Client: The target is an FCD domain-containing protein from Lactobacillus crispatus, possibly just one domain of it. Its sequence is: MTLAELKDNYDLRSLLESYALEKNFPNLDPQLANDYGIKFQEILAKHDWQAYLKLDELFHVFLTENTGNPTLQRTIDLLRTQTNRMRYAIVDNDRCMKSSVQEIMDIISAVEKKDILLASNALKKHIKNVYDWEQQFLQK

The starting design is an 80-residue minibinder: SEEEREALAQFLLDVLEILEAILDLFPKDDNENLELIIKISDGVAAAFPDAKLTPEEIREKRRILKRVKKRAREVIKARQ

Predicted structure:
Amino acid sequence: MTLAELKDNYDLRSLLESYALEKNFPNLDPQLANDYGIKFQEILAKHDWQAYLKLDELFHVFLTENTGNPTLQRTIDLLRTQTNRMRYAIVDNDRCMKSSVQEIMDIISAVEKKDILLASNALKKHIKNVYDWEQQFLQK
Amino acid sequence: SEEEREALAQFLLDVLEILEAILDLFPKDDNENLELIIKISDGVAAAFPDAKLTPEEIREKRRILKRVKKRAREVIKARQ
């Protein structure tokens, strides 16, 4: 995967996942979002990058899964699959995980406040920051 | 490979389908998203020659993407 292909993937993810989050937002249970936050903090405390990656995948599905548009969900799933191997290759994963968990907590906070725009913007910021971590691997 | 060109075609058509389906929602979207929609539309159109699509299909799909971009730009301009 080239740098340009990675950028294109993350631009599409930013658009499609934020749109899906907005459509799915009435279906989001704030208590489940809070439960995810607790698990992320526990994983961060254990420095368990593999557990983080698995929970991150589940959390992104939680945010976007009930839009009523199966083409949208299929496309998002494909985009996530295309970048999975890059995420596993991040060398400085403890710093990445610490940054990413804070970004995820910002999304969860917005869900608890029932603030669609804040949640959407927090998700876009998180996706951009993950891109920034992964592009560093390609530039090395 | 021929398989990669076919997979690319399906992916680009899926993205186009989504962009077309959300046209009516653009007035409710923020300008950052509308600008991203324009950027993505340009990227999709530029990738068509690499996909397993006929020249006629490419022309038809580019017209749809032009309509998507025009609508996004109209919404942005109306807010200035």

Where does it sit?

Consultant: On a mostly helical site, where target L12, L15, L16, Y19 and L72 form a hydrophobic surface among charged residues. The binder meets it with helix 1, helix 2 and the loop between them. All structures and binding outcomes here are computed predictions, not measurements. Each mutant is compared with the working design, the best so far.

Client: Should I expect I18G/I22S to leave binding intact, or change it?

Consultant: Change it, for the worse, the prediction says. In binder helix 1, I18 rests against target L16, T71, L72 and T75, and I22 against target Y19. The mutant has no reliable pose. Lost hydrophobic bulk is a likely cause, though neither mutation can be blamed alone.

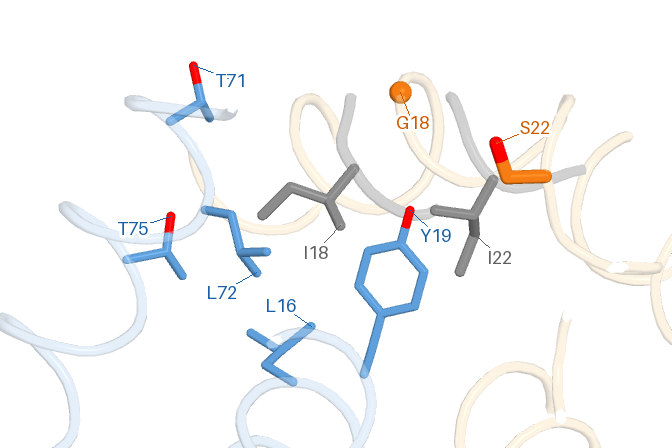
I18G/I22S laid onto the earlier pose, with old side chains gray, new ones orange, and target L16, Y19, T71, L72 and T75 blue. The close-ups each come from a single predicted structure, whose polar contacts are dashed; some don't hold up in repeat predictions, and the text doesn't count them.

Client: Is I22M a tighter or a looser binder than the working design?

Consultant: Much tighter, as predicted. Isoleucine touches only target Y19, whereas methionine also reaches L15, and binder I18 gains contact with Y19. The longer, more flexible chain probably spans this patch better. I22M is carried forward.

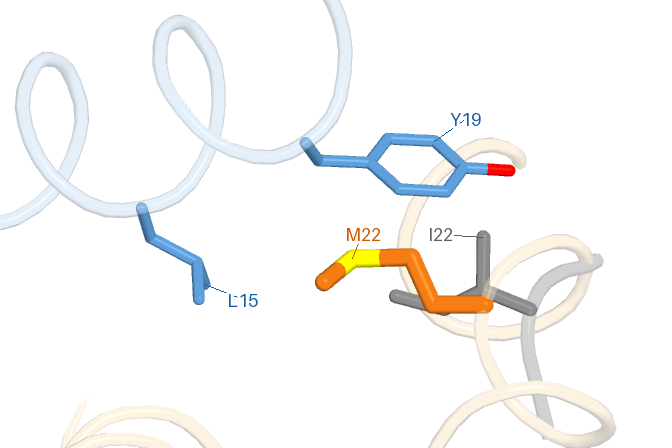
I22M with target L15 and Y19.

Client: If we make D14N, do we lose affinity?

Consultant: Yes, predicted affinity falls sharply. Binder D14, in helix 1, lies against target T71 and forms a salt bridge with R74. The mutant cannot be placed with confidence. Asparagine is similar in size but neutral, which suggests the charge matters.

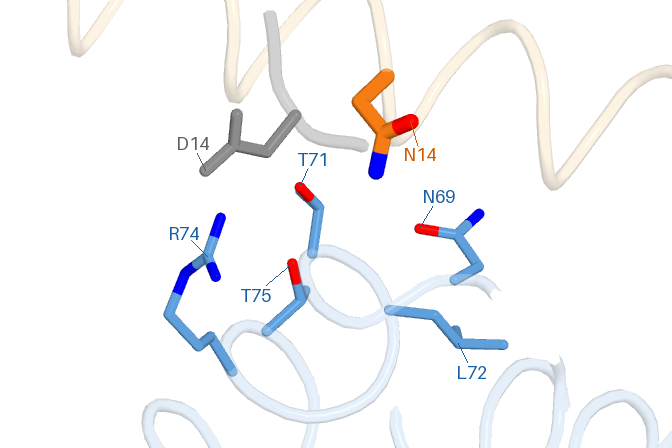
D14N with target T71, R74 and their neighbours.

Client: Does L19I compromise binding?

Consultant: Yes, severely, according to the prediction. Binder L19, in helix 1, only grazes target L15, and the mutant has no dependable pose, so the contacts don't explain the loss. Branching nearer the backbone might disturb the binder's own packing.

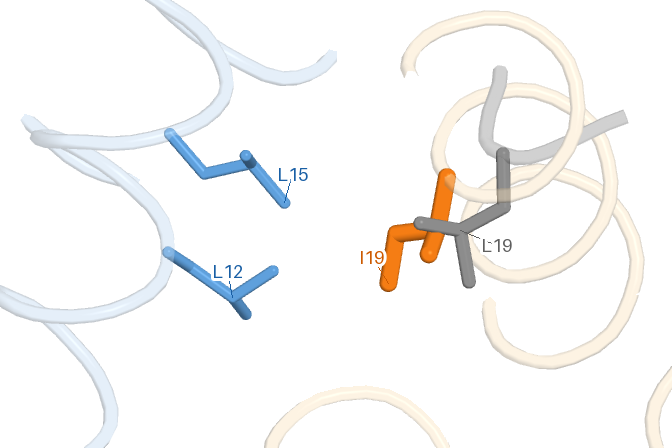
L19I laid onto the earlier pose, with target L12 and L15.

Client: Is N33K expected to enhance or reduce affinity?

Consultant: It is expected to do neither. Binder N33, in helix 2, hydrogen-bonds to target K124. Lysine instead touches target L15 and pairs with E22, while binder D30 gains a salt bridge to K124. The exchange seems to break even, and N33 stays.

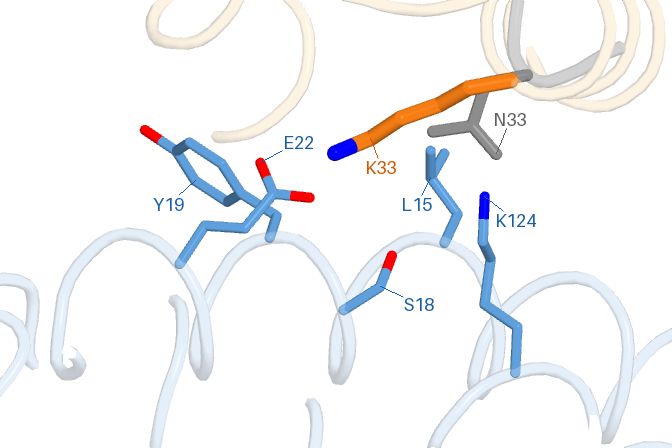
N33K with target L15, E22 and K124.

Client: Would A21W leave binding intact, or change it?

Consultant: Modelled binding changes for the worse. Binder A21, in helix 1, hardly reaches target Y19. Tryptophan contacts target K23, N69 and L72, and the binder's loop gains contacts, but binder I18 loses Y19. The large ring may add surface at the expense of the existing fit.

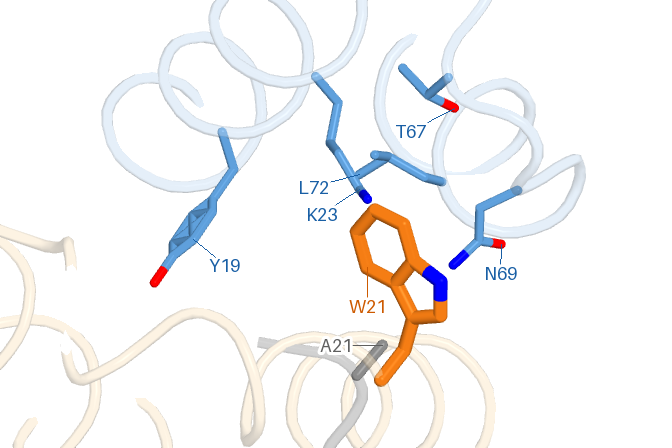
A21W with target Y19, K23, N69 and L72.

Client: Does E17N make a tighter or a looser binder?

Consultant: A far looser one, by prediction. Binder E17, in helix 1, leans on target T71 and hydrogen-bonds to it. No trustworthy pose emerges with asparagine, which may be too short to keep that bond and also tends to favor helices less.

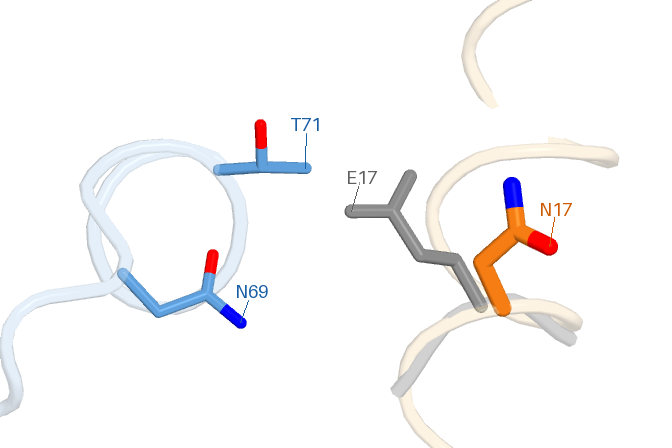
E17N with target N69 and T71.

Client: Do we lose affinity with I37F?

Consultant: Yes, computed affinity drops steeply. Binder I37, in helix 2, sits against target L15, and the mutant's placement is uncertain. Phenylalanine is hydrophobic too, but its rigid ring may not fit the space.

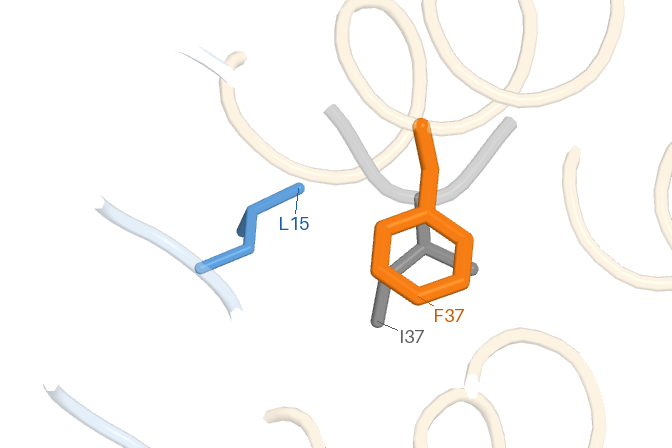
I37F with target L15.

Client: Does L25D compromise binding?

Consultant: No, it's a predicted improvement. Binder L25, in helix 1, rests on target Y19, whereas aspartate forms a salt bridge with target K23. Binder D30 also pairs with target K124, binder N33 gains target L15 and S18, and binder D29 no longer crowds the like charge of target E22, although binder I18 loses Y19. An acid appears to suit this edge of the patch. The working design is now I22M/L25D.

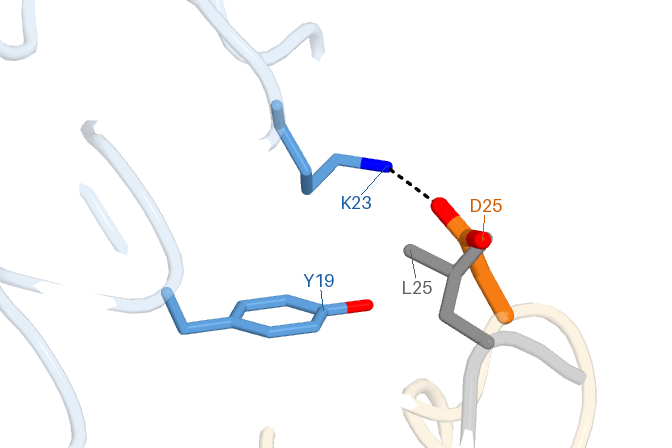
L25D with target Y19 and K23, the old binder laid onto the new pose.

Client: Should L36E be affinity-enhancing or affinity-reducing?

Consultant: It is expected to be strongly reducing. Binder L36, in helix 2, contacts target D11 and L15. Glutamate keeps only L15, and the contacts just gained by binder D30 and N33 disappear. A carboxylate is probably unwelcome between a leucine and another acid.

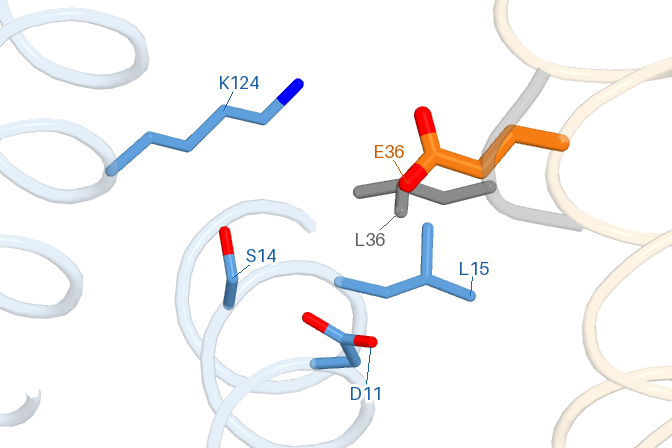
L36E with target D11, S14, L15 and K124.

Client: Should I expect D14Y to preserve binding, or change it?

Consultant: Expect a large change for the worse. In the current working design, binder D14 touches target T71, though the R74 salt bridge isn't evident. Tyrosine yields no reliable pose. Together with D14N, this suggests a need for a small acidic side chain.

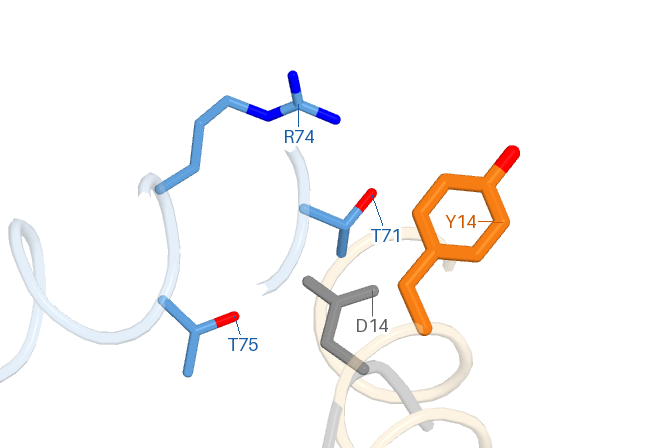
D14Y with target T71, R74 and T75.

Client: Is D29L/G43K tighter or looser than the working design?

Consultant: Tighter, in the prediction. In the binder's loop, D29 touches target L117, while leucine just brushes target Y19 and E22. In helix 2, G43 has no steady contact, while lysine lies against target D8 and forms a salt bridge. Binder D25 also gains a hydrogen bond to Y19. The new charge pair is a plausible cause, but neither mutation is assessed alone. Both are carried forward.

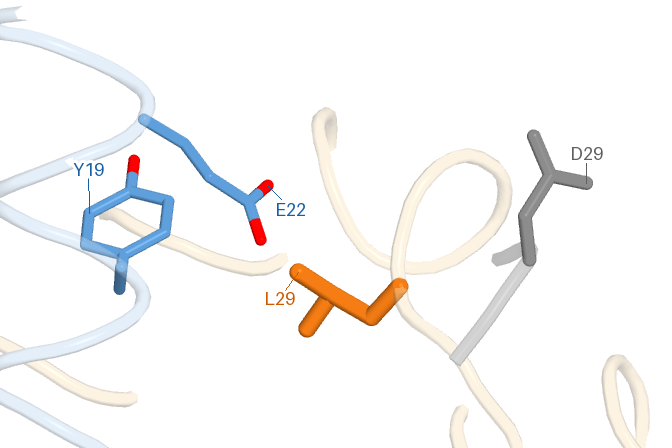
D29L with target Y19 and E22, the old binder laid onto the new pose.

Client: If we make V15L/A21S, do we lose affinity?

Consultant: No, predicted affinity is kept. In binder helix 1, leucine touches target L12 as valine does, and serine replaces alanine's faint contacts with a hydrogen bond to target N69. These modest changes seem to fit without adding much, so neither is adopted.

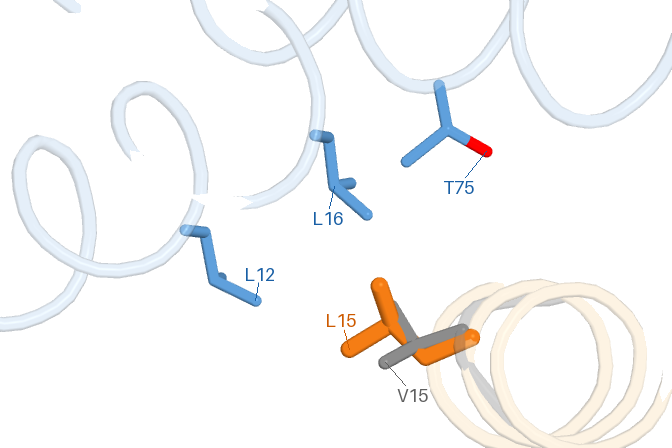
V15L with target L12, L16 and T75.

Client: Does L36H compromise binding?

Consultant: Yes, modelled binding weakens. Histidine keeps target D11 but trades L15 for L12, and binder E32 and N33 lose their polar links to target K124, with N33 also losing S18. As with glutamate, a polar side chain seems a poor substitute for leucine here.

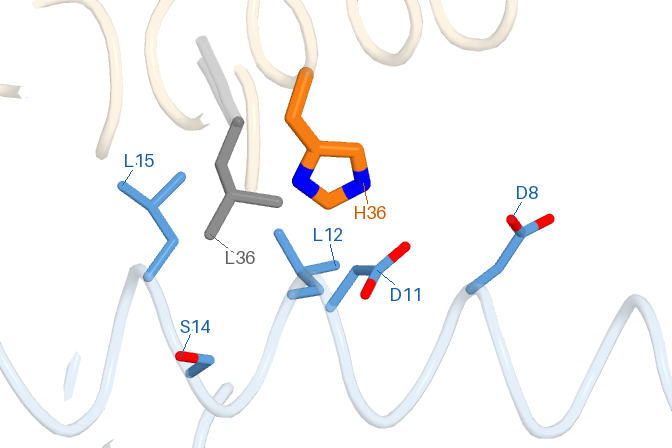
L36H with target D11, L12 and L15.

Client: Is M22R/E32K expected to enhance or reduce affinity?

Consultant: It is expected to reduce it greatly. Arginine keeps target Y19 but swaps packing against L15 for a hydrogen bond to its backbone. In binder helix 2, E32 pairs with target K124, whereas lysine sits near the like charge of target K7. Binder D25 also loses target Y19 and K23. Either new positive charge could be responsible.

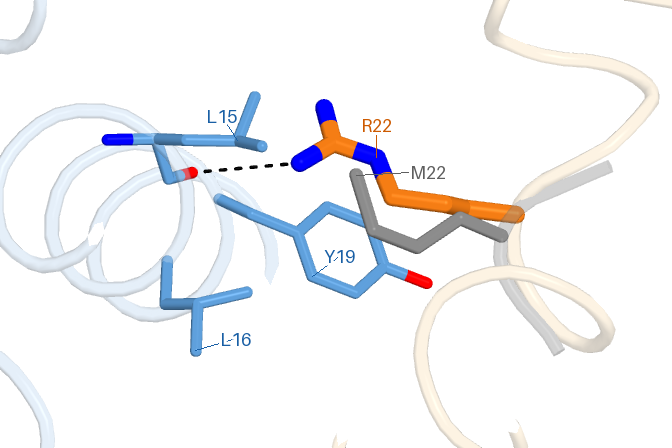
M22R with target L15, L16 and Y19.

Client: Does I18V leave binding intact, or change it?

Consultant: It changes predicted binding for the worse. Valine holds target T71 and L72 but lets go of L16 and T75, and binder V15 loses target L12, among other shifts. Isoleucine's extra carbon apparently helps fill this space.

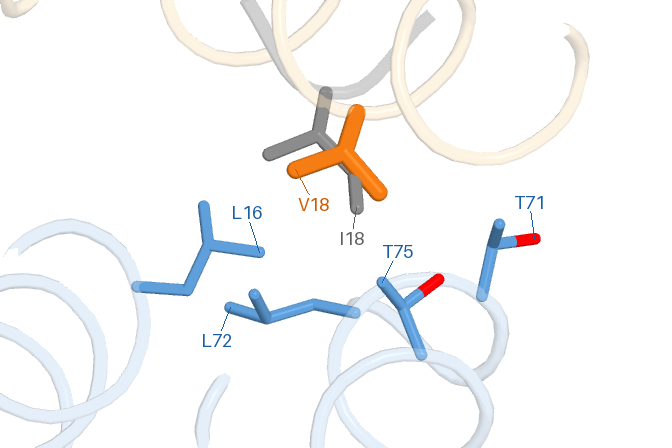
I18V with target L16, T71, L72 and T75.

Client: Is the M22S mutant tighter or looser?

Consultant: Looser, as computed. Serine touches and hydrogen-bonds to target Y19 but misses L15. Binder I18 also loses target L16, and binder I40 loses L15. The hydrogen bond probably cannot repay the loss of methionine's hydrophobic reach.

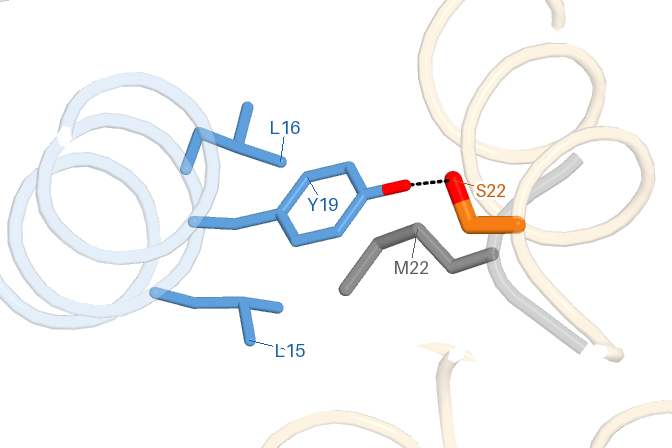
M22S with target L15, L16 and Y19.

Client: Would V15L/N33Q cost us affinity?

Consultant: No, it is predicted to hold. Leucine again touches target L12. Glutamine retains target L15 and S18 and hydrogen-bonds to E22 in place of K124, while binder I18 loses target L16. It looks like an even trade, and the working design is unchanged.

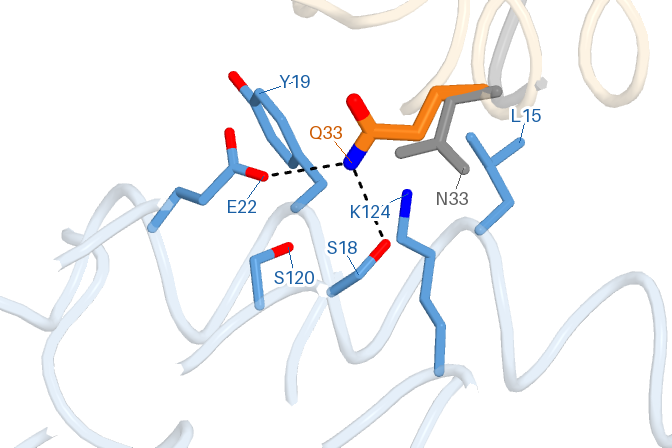
N33Q with target L15, S18, E22 and K124.

Client: Does F11Q compromise binding?

Consultant: No, it matches the working design in the prediction. Binder F11, in helix 1, contacts target L12, L78 and L79. Glutamine keeps L78 and hydrogen-bonds to target Q82, which may offset the lost packing. F11 stays.

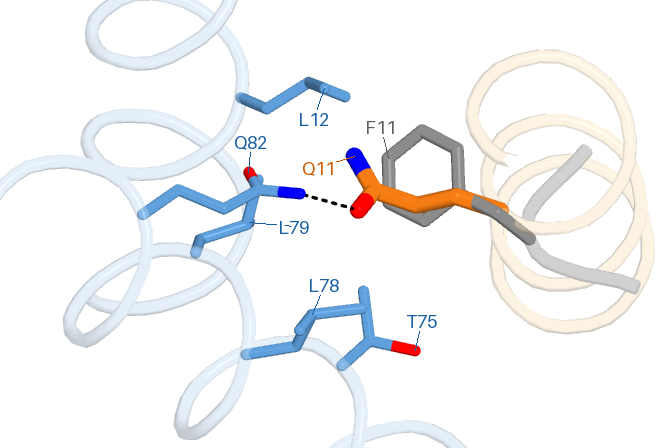
F11Q with target L12, L78, L79 and Q82.

Client: Which design is best overall?

Consultant: I22M/L25D/D29L/G43K, with a confidently modelled interface and far better predicted binding than the start. Its sequence is: SEEEREALAQFLLDVLEILEAMLDDFPKLDNENLELIIKISDKVAAAFPDAKLTPEEIREKRRILKRVKKRAREVIKARQ

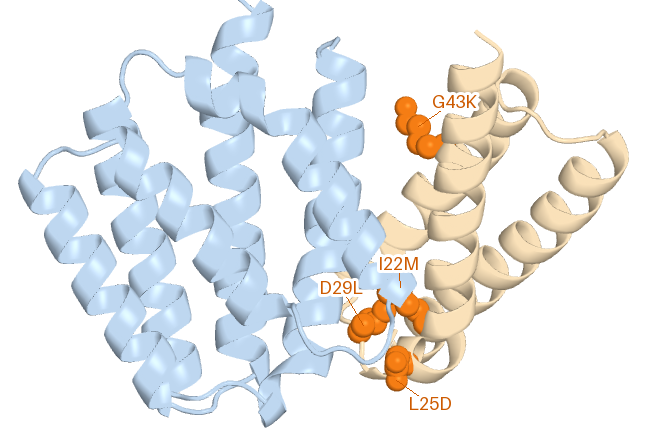
The final complex, with the target pale blue, the binder pale orange and side chains that differ from the start as orange spheres.

Client: So what does this target want from a binder?

Consultant: The predictions favor a closely fitted hydrophobic centre: binder I18 against target L16, T71, L72 and T75, binder M22 spanning target L15 and Y19, and binder L36 and I37 against L15. Around it, they favor binder acids D14 near target R74, E17 at target T71 and D25 at target K23. Binder K43 opposite target D8 is favored too, though only assessed together with L29. Binder positions 11, 15 and 33 tolerate the alternatives tried.

They argue against shrinking binder residues 18 or 22, putting polar side chains at 36, replacing the acids at 14 or 17, or adding large rings at 21 or 37. Even a conservative change such as L19I can be costly, and extra contacts alone do not ensure better predicted binding.